# Designing a minibinder against a putative quinol monooxygenase

The target is a putative quinol monooxygenase from Maridesulfovibrio sp.

Target sequence: MTARIKAKSGCVDELRARLEKSVGGCAGQEGLLIYYLHQDKDDPALFMVYGHFSSEASYRMHMDSELLRKTYDDIVGLVESLPEVKFWTMLEKTGV

Starting binder: NEKEEEKEKRKKLLEKLWKQFKKLAEEVEEKEEKGEISEETLEMFRDLIHKIFKLNFEIAGLPADFSEEEKEEVDEELEEIEEMIDDLKEALKQ

Co-folded model of the target and the binder:
């Protein structure tokens, strides 16, 4: 799963802080295999979260979590648009 | 093809609802600063945030061959969001 998130003008630093807190707060969550926050190299207002879950059930637990609800509450005023979300099938991996 | 068109149509409808919602979010912020908003209305606002963001992920997750049942579930959530937007508009008029 990837989610691309664009900050409103003037909101980059606050959005980054909120996303960093949200991603860091997911540490140790069962079935959350990868959850990485990225910032675009050219556009500092553009962020990308890469998420990989062990199962559909662990994904749904994350989506219904209190942490994610608080994240939505914190960021709704900071984003320019709804996150651009896409789902992927992992074909191959090396490394972590 | 028809399944991709149906998925894109629902994404666009949610984007339209998001734009309506953003206008209401500005009103909520103004009233909150003035202390002119009830806790009940704030709860309606927070529930709407969650539903919109969650449905955004659900639409993106629709498989290429999604069923009529999956389509109906998304359409029911879109209708509920429309109703909640209307309810929030009324609550903000007090």
């Amino acid at each position: 799963m990837t989610a691309r998130i664009k900050a409103k003008s003037g909101c980059v630093d606050e959005l980054r802080a909120r996303l960093e807190k949200s991603v860091g707060g997911c540490a140790g969550q069962e079935g959350l295999l990868i959850y990485y926050l990225h910032q675009d190299k050219d556009d500092p207002a553009l962020f990308m979260v890469y998420g990989h879950f062990s199962s559909e059930a662990s994904y749904r637990m994350h989506m219904d979590s209190e942490l994610l609800r608080k994240t939505y509450d914190d960021i709704v005023g900071l984003v320019e648009s709804l996150p651009e979300v896409k789902f992927w099938t992992m074909l191959e991996k090396t490394g972590v | 093809n028809e399944k991709e068109e149906e998925k894109e149509k629902r994404k666009k409808l949610l984007e339209k609802l998001w734009k309506q919602f953003k206008k209401l979010a500005e009103e909520v912020e103004e009233k909150e600063e003035k202390g002119e908003i009830s806790e009940e209305t704030l709860e309606m606002f927070r529930d709407l945030i969650h539903k919109i963001f969650k449905l955004n992920f659900e639409i993106a997750g629709l498989p290429a061959d999604f069923s009529e049942e999956e389509k109906e579930e998304v359409d029911e959530e879109l209708e509920e969001i429309e109703e909640m937007i209307d309810d929030l508009k009324e609550a903000l008029k007090q």

All structures and effects here come from a prediction model, so real binding may differ.

## Along the target's Tyr72 helix

The first variant, R46T, I49Q and F57M in the binder's second helix, is predicted to diminish binding. Position 46 only grazes the target either way. Gln49 hydrogen-bonds to target Asp73 but gives up isoleucine's packing on Tyr72, while Met57 leaves target Met1 and Val85 for Tyr59 and Leu68. The new contacts apparently do not repay the old ones. The starting binder remains the working design.

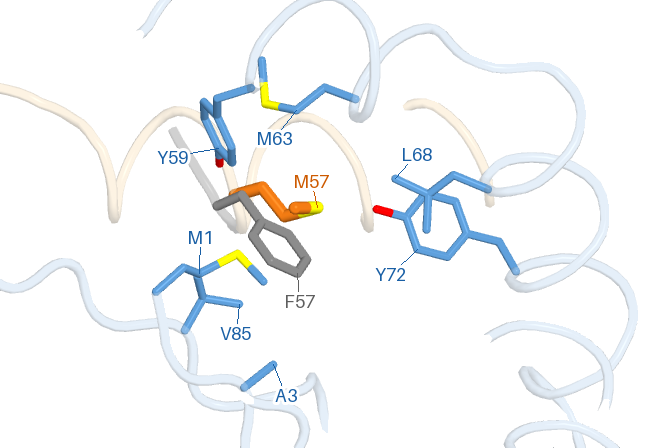
F57M near target Met1, Met63 and Val85, with the old side chain gray, the new one orange and target residues blue. Each close-up shows one of several predicted models, with close polar atoms joined by dashes; the text goes by what most predictions agree on, which may be fewer bonds.

Combining F21M, R46Q and I49E is expected to reduce affinity. In the first helix, Met21 hardly reaches target Val76, which phenylalanine covered. Glu49 loses target Tyr72 and brings a negative charge close to Asp73, probably causing repulsion.

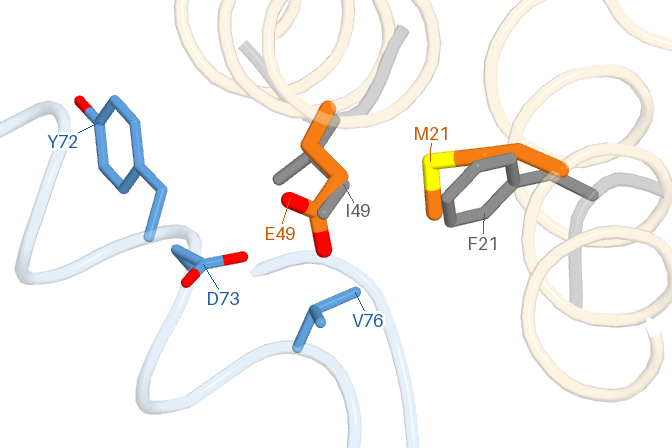
I49E and F21M beside target Tyr72, Asp73 and Val76.

With I49M and F53M, predicted binding diminishes. Met49 keeps its partners and adds target Asp73, but Met53 loses Val76, and binder Ile52 slips off target Leu82. Flexible chains may fill this surface less well, even though they are hydrophobic.

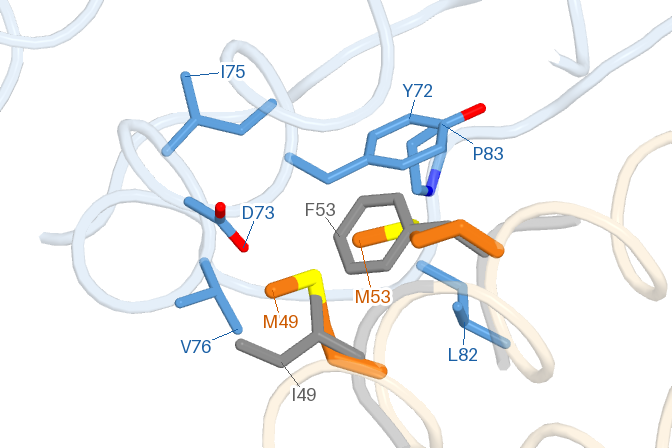
F53M and I49M with target Tyr72, Val76 and Leu82.

K22E, F53V and A60Y together leave expected affinity about the same. Val53 retains only target Tyr72, and Tyr60 trades Phe87 for Glu84. Meanwhile Glu22 forms a salt bridge with target Lys8, and binder Glu15 and Lys19 hydrogen-bond to the backbone of the target's Leu82 loop. Gains may offset losses, and the working design is unchanged.

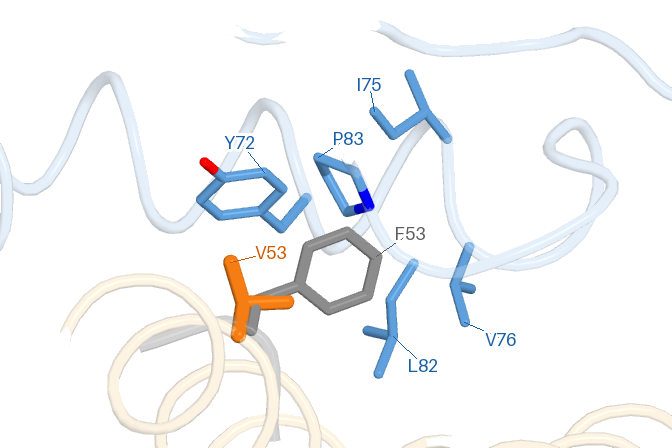
F53V near target Tyr72, Val76 and Pro83.

## The Leu82 loop and the Arg69 patch

The pair W18F and I52L is predicted to boost binding and enters the working design. Phe18, in the first helix, keeps tryptophan's contacts with target Val76, Val79, Ser81 and Leu82. Leu52 engages Leu82 less than isoleucine did, while binder Phe53 gains target Ile75. The smaller ring may let the helices settle more snugly, though neither mutation is tested alone.

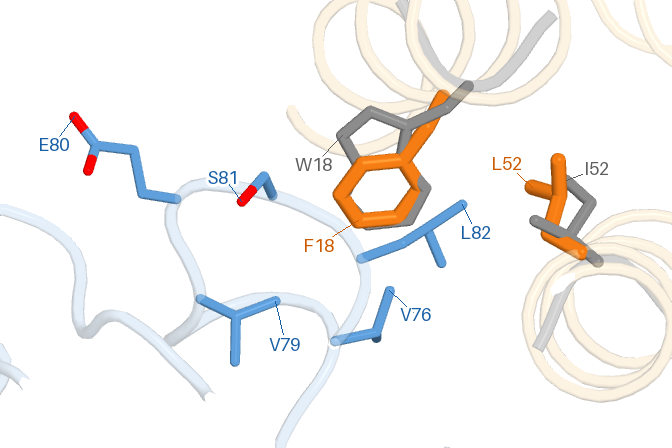
W18F and I52L by target Val76, Val79, Ser81 and Leu82.

H50F, K51A and G61A, all in the second helix, are expected to enhance affinity and are carried forward. Phe50 gives up histidine's hydrogen bonds to target Arg69 and Asp73 but still lies against Arg69 and Tyr72, and binder Asp47 now forms a salt bridge with Arg69. Ala61 rests on target Phe87, which glycine only brushed. Ala51 has no lasting target contact, although alanine generally favors helices. The credit cannot be divided.

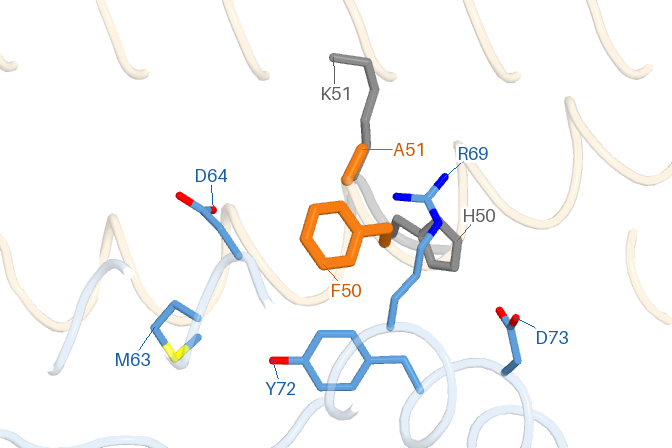
H50F and K51A near target Arg69, Tyr72 and Asp73.

Introducing D47Y, F50Y and F57E diminishes predicted binding. Tyr47 forfeits the salt bridge to target Arg69, and Tyr50 loses Tyr72. Glu57 hydrogen-bonds to target Tyr59 and Tyr72 but leaves Met1 and Val85. Placing a carboxylate in this largely nonpolar site probably costs more than those bonds return.

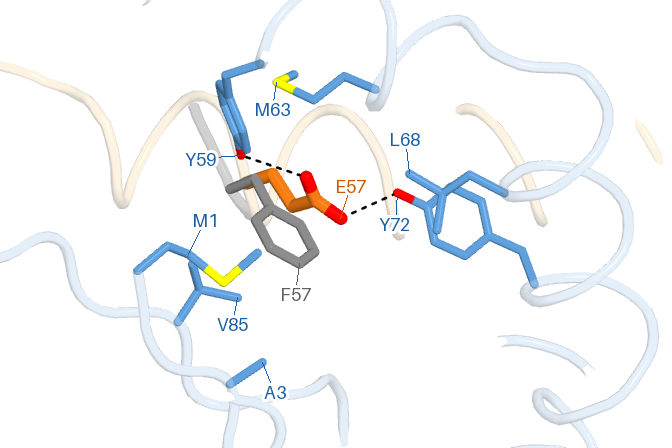
F57E among target Met1, Tyr59, Met63, Tyr72 and Val85.

A25L with E32K, both in the first helix, is expected to make little difference to affinity and is not kept. Leu25 reaches target Val76, which alanine did not, while position 32 stays clear of the target. An added contact need not bring a predicted gain.

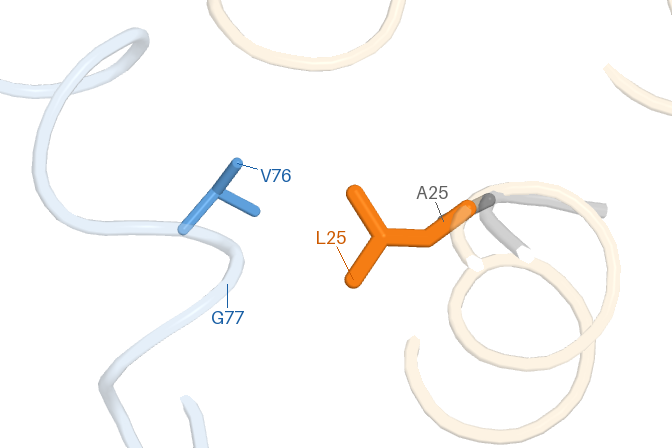
A25L beside target Val76 and Gly77.

## Side-chain size and polarity in the hydrophobic core

The variant with L14G and F50L is predicted to diminish binding sharply. Gly14 nearly abandons target Leu82, and glycine may also loosen the first helix. Leu50 still contacts target Arg69 and Tyr72, so the contacts point more toward position 14, without isolating it.

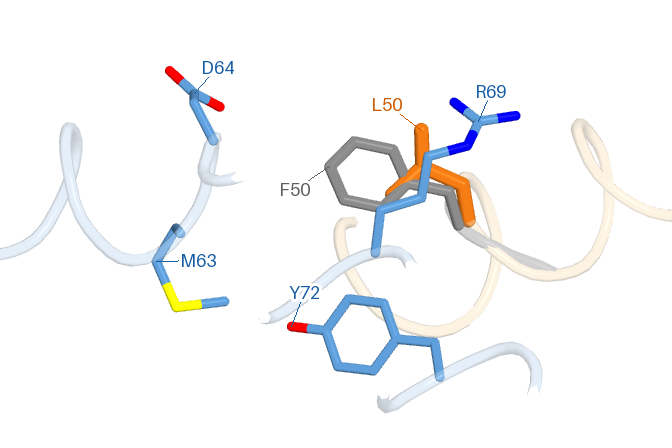
F50L near target Arg69 and Tyr72.

A large reduction in affinity is expected from F18T and L52S. Thr18 keeps target Leu82 but loses Val76 and Ser81, and binder Phe21 also comes off Val76. Ser52, like leucine, only skims Leu82. Binder Lys22 gains a backbone hydrogen bond to target Val79 but approaches the like-charged Lys8. Small polar side chains probably leave this hydrophobic patch poorly covered.

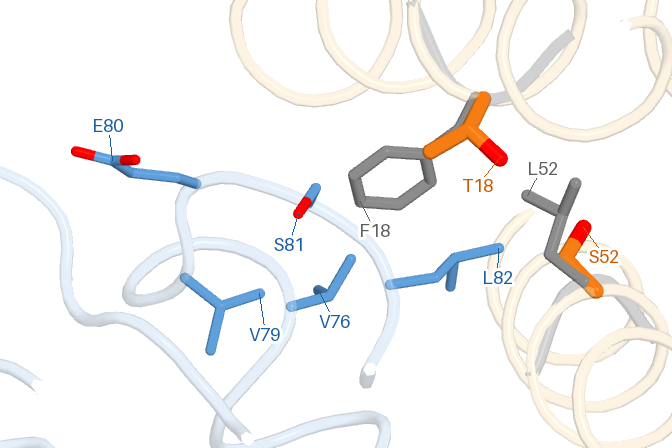
F18T and L52S by target Val76, Ser81 and Leu82.

I49K plus F53Y greatly diminishes predicted binding. Lys49 forms a salt bridge with target Asp73 but loses Tyr72. Where Phe53 spanned target Tyr72, Ile75, Val76, Leu82 and Pro83, tyrosine holds only Tyr72, and binder Asp47 parts from target Arg69. Complementary charge seems a poor substitute for this packing.

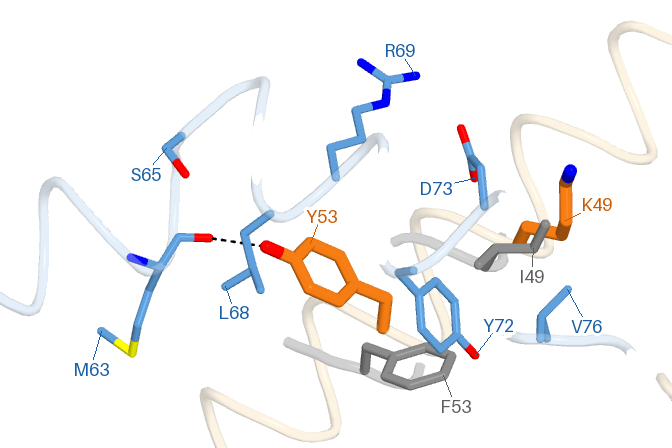
F53Y and I49K with target Arg69, Tyr72, Asp73 and Val76.

Together, F50I, L52Y and F57I are expected to reduce affinity substantially. Tyr52 packs against target Leu82, but Ile50 loses Tyr72, and Ile57 exchanges Met1 and Val85 for Tyr59 and Phe87. Target Arg69 loses its bridge to binder Asp47 and sits near the positive binder Lys54. Branched isoleucines may be unable to reproduce the reach of the flat rings.

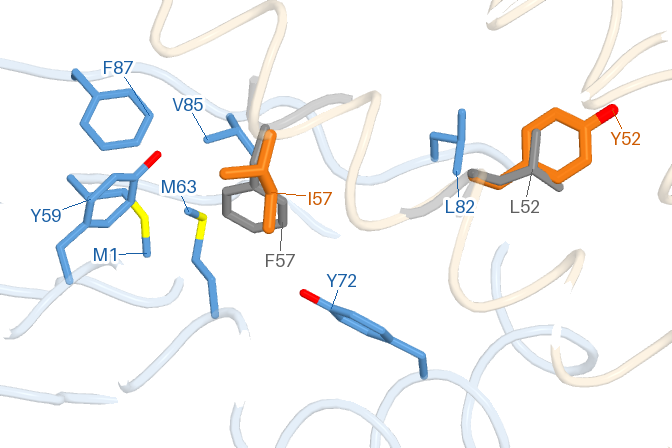
F57I and L52Y near target Met1, Tyr59, Leu82, Val85 and Phe87.

Pairing L14A with F53Y is predicted to diminish binding. Ala14 is too short to do more than graze target Leu82. Tyr53 retains target Leu82 and Pro83 this time but again loses Ile75 and Val76, suggesting that its hydroxyl is awkward in these nonpolar surroundings.

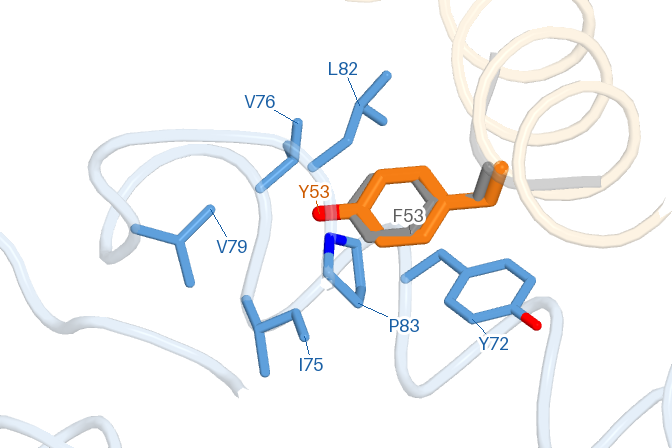
F53Y among target Tyr72, Ile75, Val76, Leu82 and Pro83.

Expected affinity falls with I49L and F50V. Leu49 keeps isoleucine's partners and adds target Asp73, but the short Val50 loses Tyr72. Binder Asp47 and Phe53 also release target Arg69 and Ile75, respectively. These losses apparently outweigh binder Glu15's new hold on the target loop.

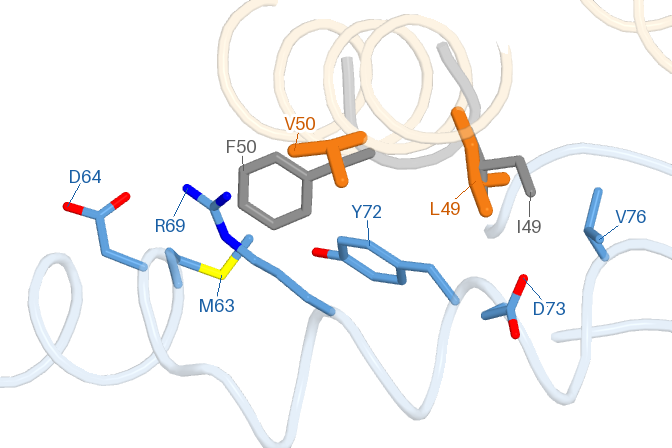
I49L and F50V beside target Arg69, Tyr72, Asp73 and Val76.

## Around Val76 and the neighboring backbone

K22Q, A25L and S67T are predicted to boost binding and join the working design. In the first helix, Lys22 hydrogen-bonded to the backbone of target Glu80; Gln22 instead bonds to that of Val76 and Val79. Leu25 covers Val76, binder Glu15 engages target Ser81 and Leu82, and Thr67, in a binder loop, makes no stable target contact. Since A25L brought no predicted gain alongside E32K, the neutral amide near target Lys8 is a plausible contributor, but it is not isolated.

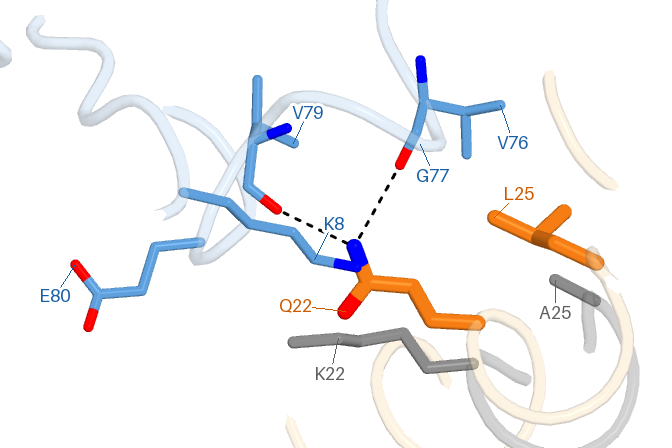
K22Q and A25L near target Lys8, Val76, Val79 and Glu80.

The combination of I49V, F50Y and N56L is expected to reduce affinity. Val49 loses target Asp73, while Tyr50 keeps its packing and adds hydrogen bonds to Asp64 and Arg69. Leu56 gains nonpolar contacts but cannot form asparagine's hydrogen bond to the backbone of target Pro83. Binder Glu15 and Lys19 lose their backbone bonds too, so a looser grip on the loop may be responsible.

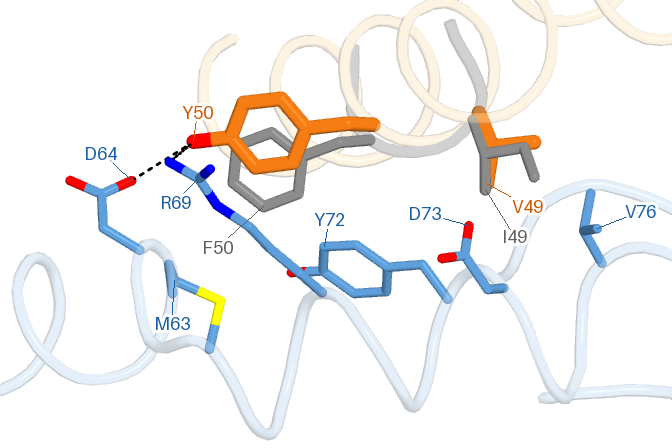
F50Y and I49V with target Asp64, Arg69, Tyr72 and Asp73.

E32K, I49V and E58K diminish predicted binding. Neither lysine contacts the target, though both make the binder more positive. The shorter Val49 again loses target Asp73, and binder Gln22 drops its bond to the target's Val76 backbone. These small changes explain the result only in part.

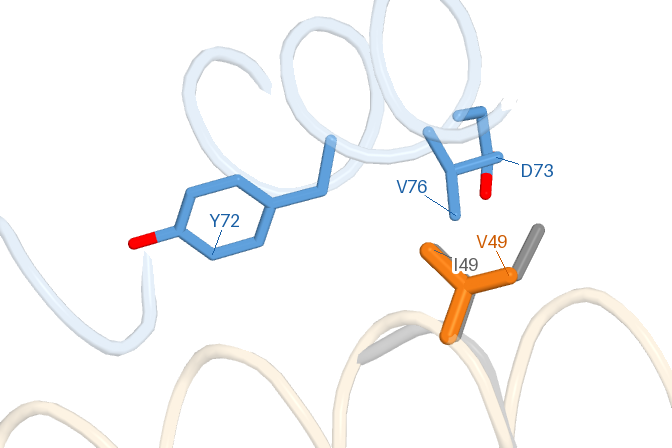
I49V beside target Tyr72, Asp73 and Val76.

## What the interface asks of a binder

The best design carries W18F, K22Q, A25L, H50F, K51A, I52L, G61A and S67T. Its interface is confidently modelled, and its expected affinity is greatly enhanced over the start.

Final binder: NEKEEEKEKRKKLLEKLFKQFQKLLEEVEEKEEKGEISEETLEMFRDLIFALFKLNFEIAALPADFTEEEKEEVDEELEEIEEMIDDLKEALKQ

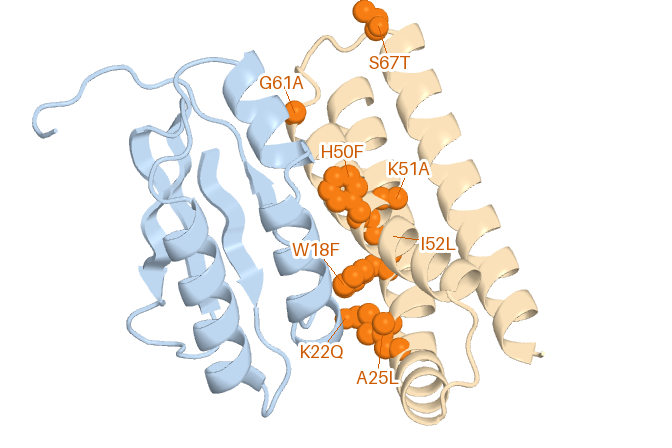
The final complex, with the target pale blue, the binder pale orange and side chains that differ from the start as orange spheres.

The predictions favor a hydrophobic face spanning the target's Tyr72 helix and Leu82 loop. On the binder's first helix, Leu14, Phe18, Phe21 and Leu25 cover target Val76 and Leu82. On the second, Ile49, Phe50 and Phe53 surround target Tyr72, Phe57 reaches Met1, Met63 and Val85, and the small Ala60 and Ala61 meet Phe87.

Polar groups are favored around this face. Binder Glu15, Lys19, Gln22 and Asn56 hydrogen-bond to the target's backbone, while binder Asp47 and Lys54 pair with target Arg69 and Asp64.

Because the mutations come in groups, the warnings are inferences. The predictions argue against shrinking binder position 14, making 18 small and polar, placing polar or charged groups at 49, using tyrosine at 53, or replacing phenylalanine at 50 or 57. Above all, they favor preserving close nonpolar packing over trading it for a new hydrogen bond or salt bridge.